# Mutating a minibinder against a Flavobacterium response regulator

The target is a response regulator from Flavobacterium, possibly a single domain of it. Its binding site is a strand flanked by a proline-rich loop and a helix.

Target sequence: MNELRPIVLIDDDVDDIDMLIEAYKALPYKNELLTFHDSSEAYHYLTKNTVVPCLIISDMLMPKLTGLELYEKLRAFPGFKEYYIPFVFFSGAPVPPPTMGDNDLIMHYYFEKQCDFGELKKLLDTIIRQHSTVLEQ

Starting 88-residue binder: MSEEERVLLRIQELSKRYLRERGENYDVEVYLSPYGSVVIVVYLPLSVSLKRLEEIGFAFLDIAKEHGYDAEDPEKPVYVQLVQRFIR

Here is the predicted structure of the unmutated complex.
Amino acid sequence: MNELRPIVLIDDDVDDIDMLIEAYKALPYKNELLTFHDSSEAYHYLTKNTVVPCLIISDMLMPKLTGLELYEKLRAFPGFKEYYIPFVFFSGAPVPPPTMGDNDLIMHYYFEKQCDFGELKKLLDTIIRQHSTVLEQ
Amino acid sequence: MSEEERVLLRIQELSKRYLRERGENYDVEVYLSPYGSVVIVVYLPLSVSLKRLEEIGFAFLDIAKEHGYDAEDPEKPVYVQLVQRFIR
């Protein structure tokens, strides 16, 4: 009865998230991929659902909540940070400065967004292998 | 140049030196954010392992702490941004 924990992708750009979905399909992982085009919708799902992702990958620049604002809001939600879900950002250059926030997370991990499909696939594979809480156990 | 700017350049120099002593020539930028924090940004290839990323991050935090910027100090905090990208 072992369930693979889902991977969450959050990106308001339809073309980017479509490419990410196709890149993920080309990788050998069996985890369900949950995608959100709306950062507020992602917040509500993650705080009202019993499913705990093994990895959250979020674009940084989004309407409503930026990736960092979403991250900080999730960590402030009672009990959420106790799941120790890895949170990784896609960013363009330059990477925006962090807000004054939770001192527990003093290192932030960013991956520079790629337009080429082959590079995006390799980037996504790297993120999952590096940061997924389930993959390395 | 202000004393603050001098300290930021020193942190940047020492961070780059830490990397070079280990055969790593990664780009490092250090700046003061609008929110009063020091931000150390390092650009790294995708091949760098998570363990090595963490080692670099903590080394940079130690360098900053020796110069008055501590992650646990609300008046003079520091953050490390580890940016992985394709390197030519």

The binder's third strand pairs with the target's backbone from Ile106 to Glu112. All structures and outcomes here are computed predictions, untested by experiment. Each step mutates the template, meaning the best design so far, and is compared with it.

## Step 1: L46F, E54Q, L82F

Problem: What do L46F, E54Q and L82F do together?

Solution: The design ranks far lower, with no reliable pose. In the template, binder Leu46 touches target Phe111 and Leu123, while Leu82 and, faintly, Glu54 meet target Met107 and Tyr109. No single mutation can be blamed.

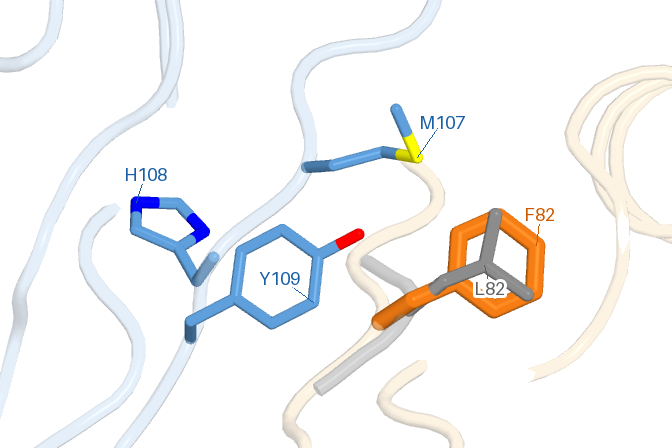
L82F beside target Met107, His108 and Tyr109, with the old side chain gray, the new orange and the target blue. In every panel, a dashed line is a polar contact in that particular model; only those that persist from model to model count as bonds in the text.

## Step 2: L82F

Problem: How does L82F fare alone?

Solution: It ranks higher and becomes the template. This strand position keeps its backbone hydrogen bonds to target His108 and Tyr110 and still lies against Met107 and Tyr109, where a ring probably fits more snugly. Step 1's loss therefore seems to involve L46F, E54Q or both.

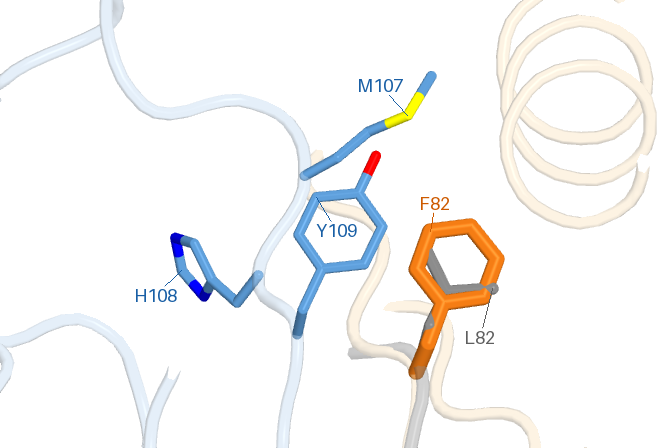
L82F with target Met107, His108 and Tyr109.

## Step 3: L53S

Problem: What follows from L53S in the binder's second helix?

Solution: It is expected to reduce affinity. Serine trades leucine's packing against target Tyr109 for a hydrogen bond, which apparently cannot replace a longer side chain covering the ring.

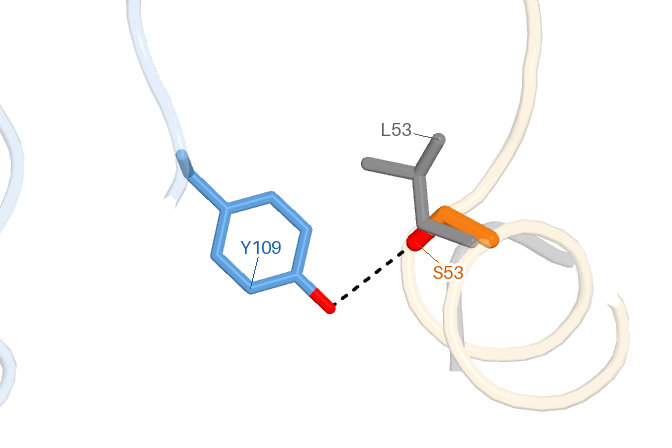
L53S beside target Tyr109.

## Step 4: V48F

Problem: How does a binder loop respond to V48F?

Solution: The design ranks far lower and cannot be placed confidently. Binder Val48 hydrogen-bonds to target Gln130 through its backbone, and a bulky ring may distort this loop.

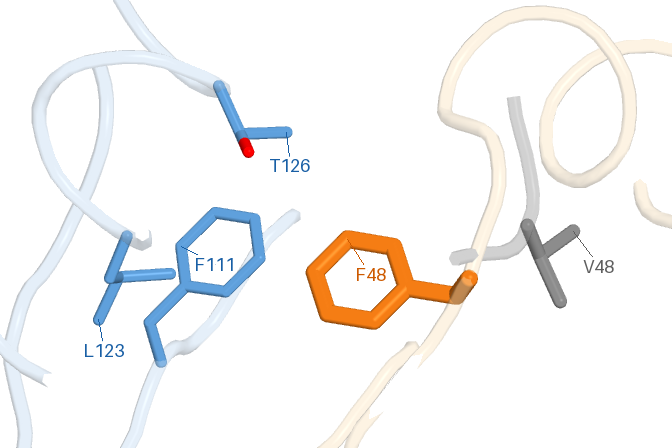
V48F near target Phe111, Leu123 and Thr126.

## Step 5: L46M, L61Y, Q84S

Problem: What comes of combining L46M, L61Y and Q84S?

Solution: They are expected to reduce affinity sharply, and no dependable pose emerges. All replace packing side chains: binder Leu46 and Gln84 meet target Phe111, and binder Leu61 meets target Ile106. Their effects cannot be separated.

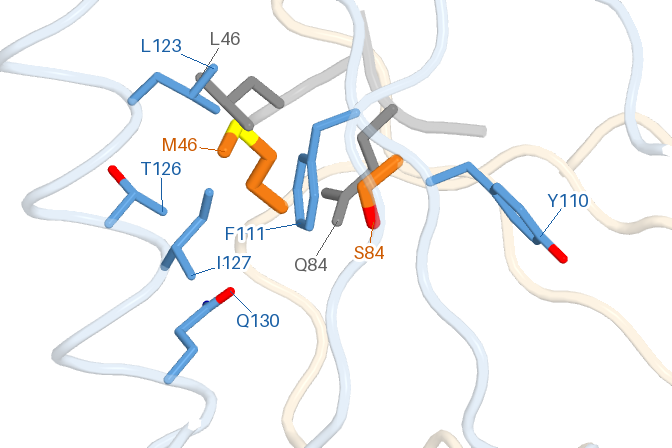
L46M and Q84S near target Tyr110, Phe111, Leu123 and Gln130.

## Step 6: V80F

Problem: Does V80F, in the pairing strand, change the ranking?

Solution: It ranks about the same. The backbone bonds to target Ile106 and His108 persist, and the ring adds contact with target Met107 without evident benefit. The template keeps valine.

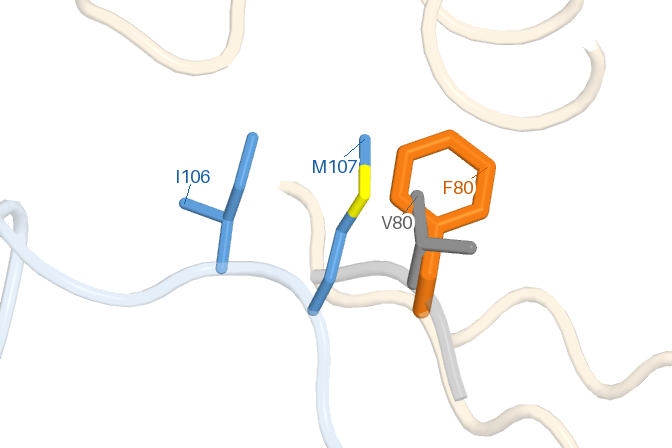
V80F beside target Ile106 and Met107.

## Step 7: P34E

Problem: What happens when P34E puts a charge in a binder loop?

Solution: The ranking holds steady, and the template stands. Proline only grazes target Pro97 and glutamate finds no lasting partner, so little seems to depend on this position.

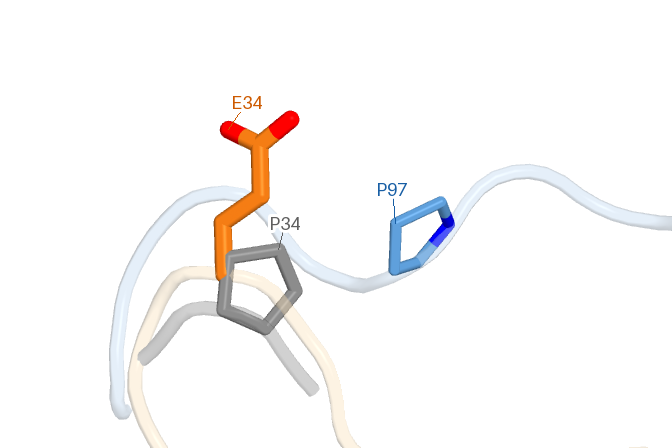
P34E near target Pro97.

## Step 8: Q84F

Problem: How does Q84F fare toward the end of the pairing strand?

Solution: It ranks far lower, leaving the pose uncertain. Binder Gln84 pairs with the backbone of target Tyr110 and Glu112 and rests against Phe111. A rigid ring may not fit where the slimmer, polar glutamine does.

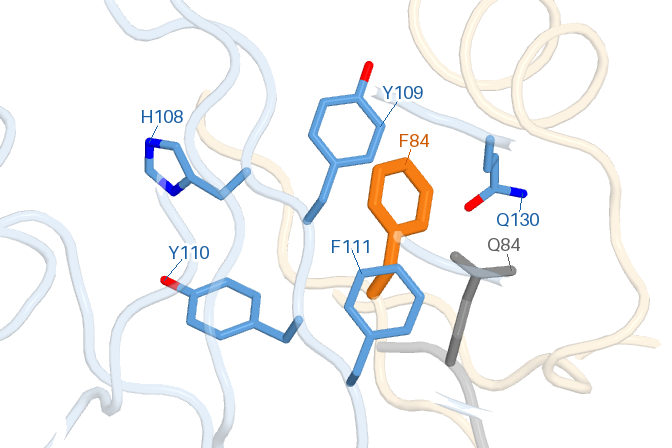
Q84F, overlaid on the earlier design's pose, near target Tyr110, Phe111 and Gln130.

## Step 9: L44M, D62E, A71P

Problem: What is the joint effect of L44M, D62E and A71P?

Solution: Predicted affinity is essentially unchanged, and none is kept. Binder positions 44 and 62 have no stable target contact before or after, and proline at 71 touches target Ile106 as alanine does.

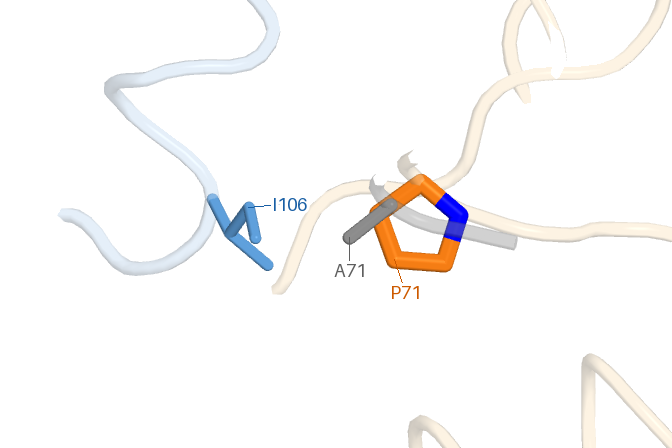
A71P beside target Ile106.

## Step 10: V83F

Problem: What does V83F do in the pairing strand?

Solution: It is expected to enhance affinity and joins the template. Valine only brushes target Val95 and Tyr110, whereas phenylalanine reaches Ser91, Gly92, Ala93, Pro94, Tyr110 and Glu112. The ring appears to fill a hollow between the target's loop and strand. Nearby contacts shift too: binder Val41 gains target Pro94, while binder Tyr79 leaves target Pro98.

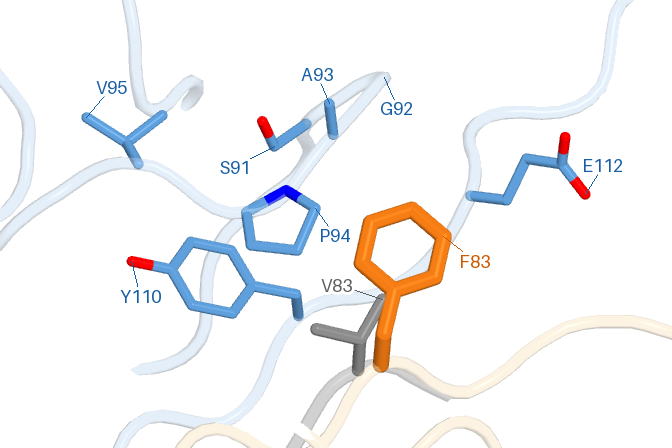
V83F among target Ser91 to Val95, Tyr110 and Glu112.

## Step 11: L61R

Problem: How does L61R in the second helix compare?

Solution: It ranks far lower. Arginine lies against target Ile106 as leucine does, but forms no salt bridge, plausibly leaving an unpaired charge on a nonpolar surface. Binder Gln81 also loses its hydrogen bond and packing with target His108.

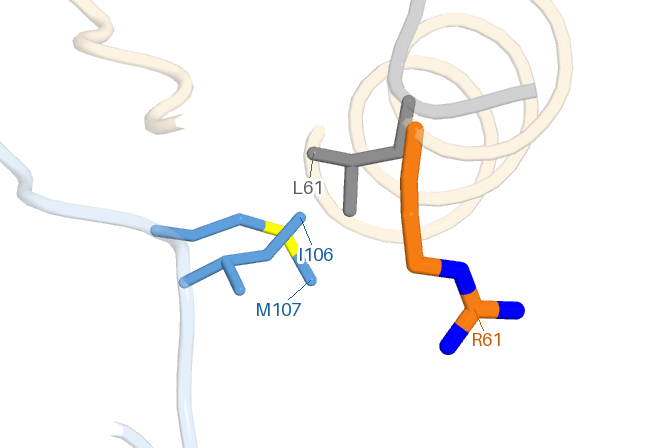
L61R beside target Ile106 and Met107.

## Step 12: L53Q, L61R, A64V

Problem: What happens when L53Q and A64V accompany L61R?

Solution: The design ranks higher, and all three enter the template. Binder Arg61 leaves target Ile106 for Leu105 and a salt bridge with Asp104. Binder Gln53 retains packing against target Tyr109 and adds a hydrogen bond to Gln130, while position 64 still makes no steady contact.

The strand pairing also lengthens, as binder Val78 bonds to the backbone of target Asp104 and Ile106. Finding a charge partner may explain why arginine is now acceptable, but no mutation can take the credit alone.

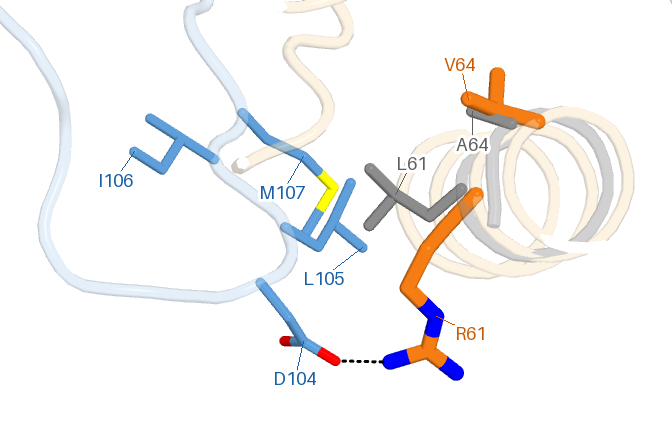
L61R and A64V with target Asp104 to Met107.

## Step 13: F83W

Problem: What does enlarging the ring with F83W do?

Solution: It is expected to reduce affinity. Tryptophan keeps target Ser91 to Ala93 and Tyr110 but loses Pro94 and Glu112, and binder Gln81 lets go of target His108. The hollow seems better sized for phenylalanine.

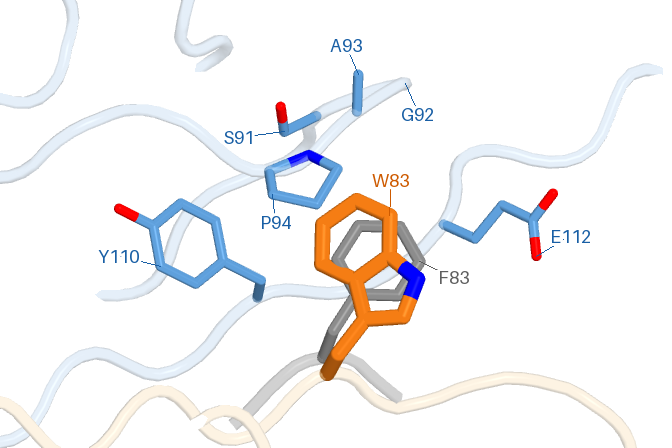
F83W among target Ser91 to Pro94, Tyr110 and Glu112.

## Step 14: F86I

Problem: Does F86I matter in the binder's tail?

Solution: It ranks level with the template and is not adopted. Isoleucine still touches target Gln114 and Glu119, and the lost contact with Lys122 appears dispensable.

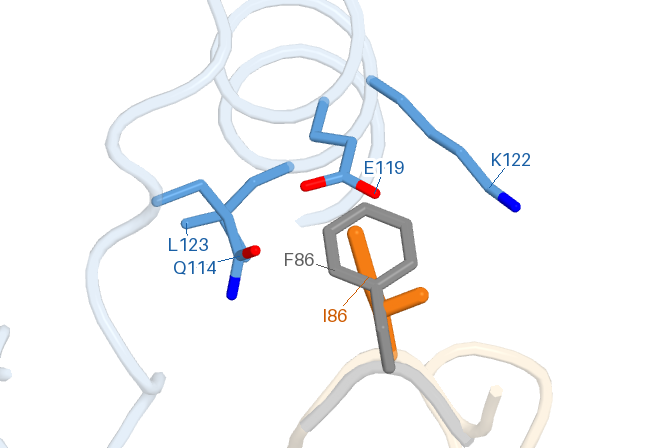
F86I near target Gln114, Glu119, Lys122 and Leu123.

## Step 15: Y35K, E54S, V78I

Problem: How do Y35K, E54S and V78I fare together?

Solution: The trio ranks lower. Binder loop position 35 keeps target Met100 but loses Thr99, and serine at 54 scarcely reaches target Met107, which glutamate rests against. Position 78 keeps its backbone bonds. Thinner packing may outweigh a new salt bridge between binder Lys65 and target Asp104, though the cause is not isolated.

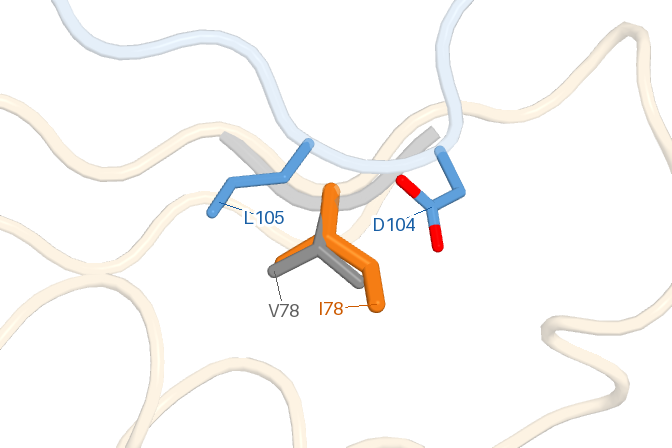
V78I beside target Asp104 and Leu105.

## Step 16: Q84R

Problem: What results when Q84R adds a charge to the pairing strand?

Solution: A large reduction in affinity is expected. The backbone pairing and contact with target Phe111 survive, so local contacts do not explain it. Arginine may shift the wider interface, since binder Tyr35, Gln53 and Arg61 lose their links to target Met100, Gln130 and Asp104, respectively.

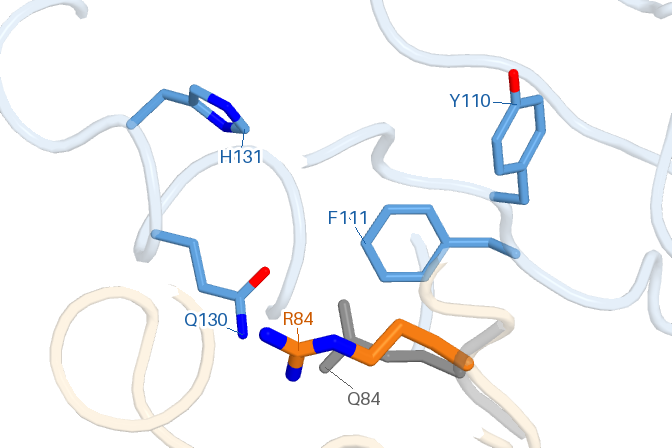
Q84R near target Tyr110, Phe111, Gln130 and His131.

## Step 17: F86K

Problem: How does the tail respond to F86K?

Solution: The ranking barely moves, and phenylalanine stays. Lysine exchanges packing against target Gln114, Glu119 and Lys122 for a salt bridge with Glu119. Binder Arg88 loses its own bonds to target Glu119 and Gln114, so gains and losses may cancel.

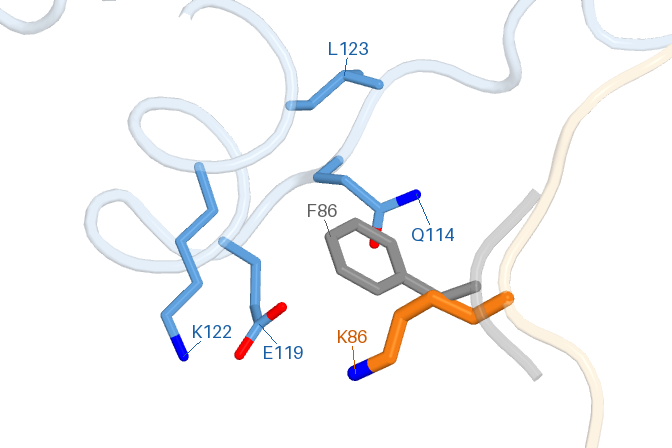
F86K near target Gln114, Glu119, Lys122 and Leu123.

## Step 18: R10E

Problem: What does the charge reversal R10E do in the first helix?

Solution: Predicted affinity stays about the same, as fits a position where neither side chain steadily contacts the target. The template is unchanged.

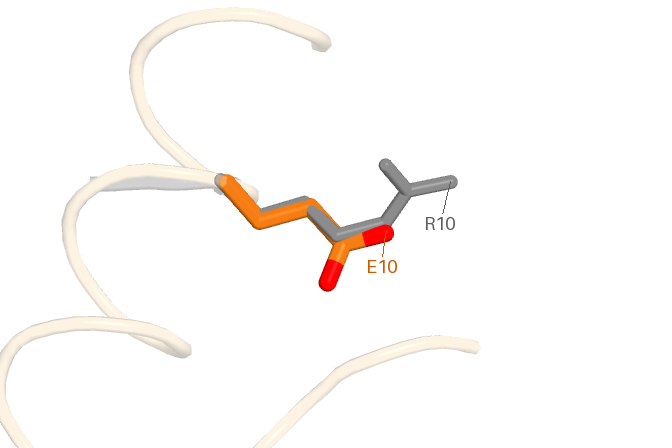
R10E, with no target residue close enough to draw.

## The final design

The best design is the template from step 12, carrying L53Q, L61R, A64V, L82F and V83F. It ranks far higher than the start, with a confidently predicted interface.

Final sequence: MSEEERVLLRIQELSKRYLRERGENYDVEVYLSPYGSVVIVVYLPLSVSLKRQEEIGFAFRDIVKEHGYDAEDPEKPVYVQFFQRFIR

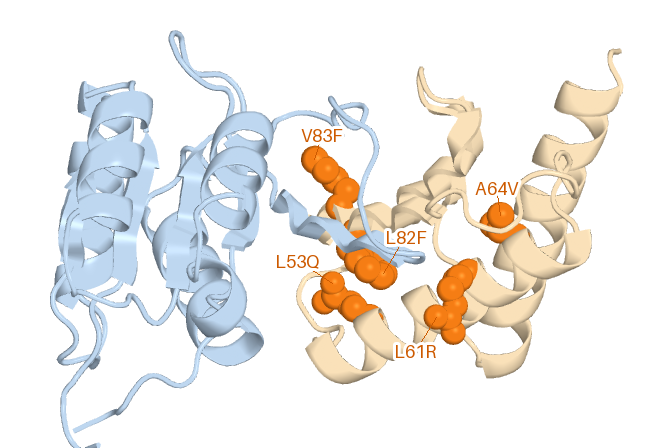
The final complex, with the target pale blue, the binder pale orange and side chains that differ from the start as orange spheres.

## What this target wants from a binder

The predictions favor a binder strand, positions 78 to 84, paired with the target's backbone from Asp104 to Glu112. Phenylalanine suits position 82, against target Met107 and Tyr109, and position 83, between the target's loop and Tyr110. Glutamine is the preferred residue among those tried at 84.

On the binder's second helix, position 53 appears to need enough length to cover target Tyr109. Arginine at 61 is favored alongside L53Q and A64V, where it reaches target Asp104, but strongly disfavored alone. Binder positions 10, 34, 80 and 86 tolerate the mutations tried.

The predictions argue against tryptophan at 83, serine at 53, phenylalanine at 48, and phenylalanine or arginine at 84.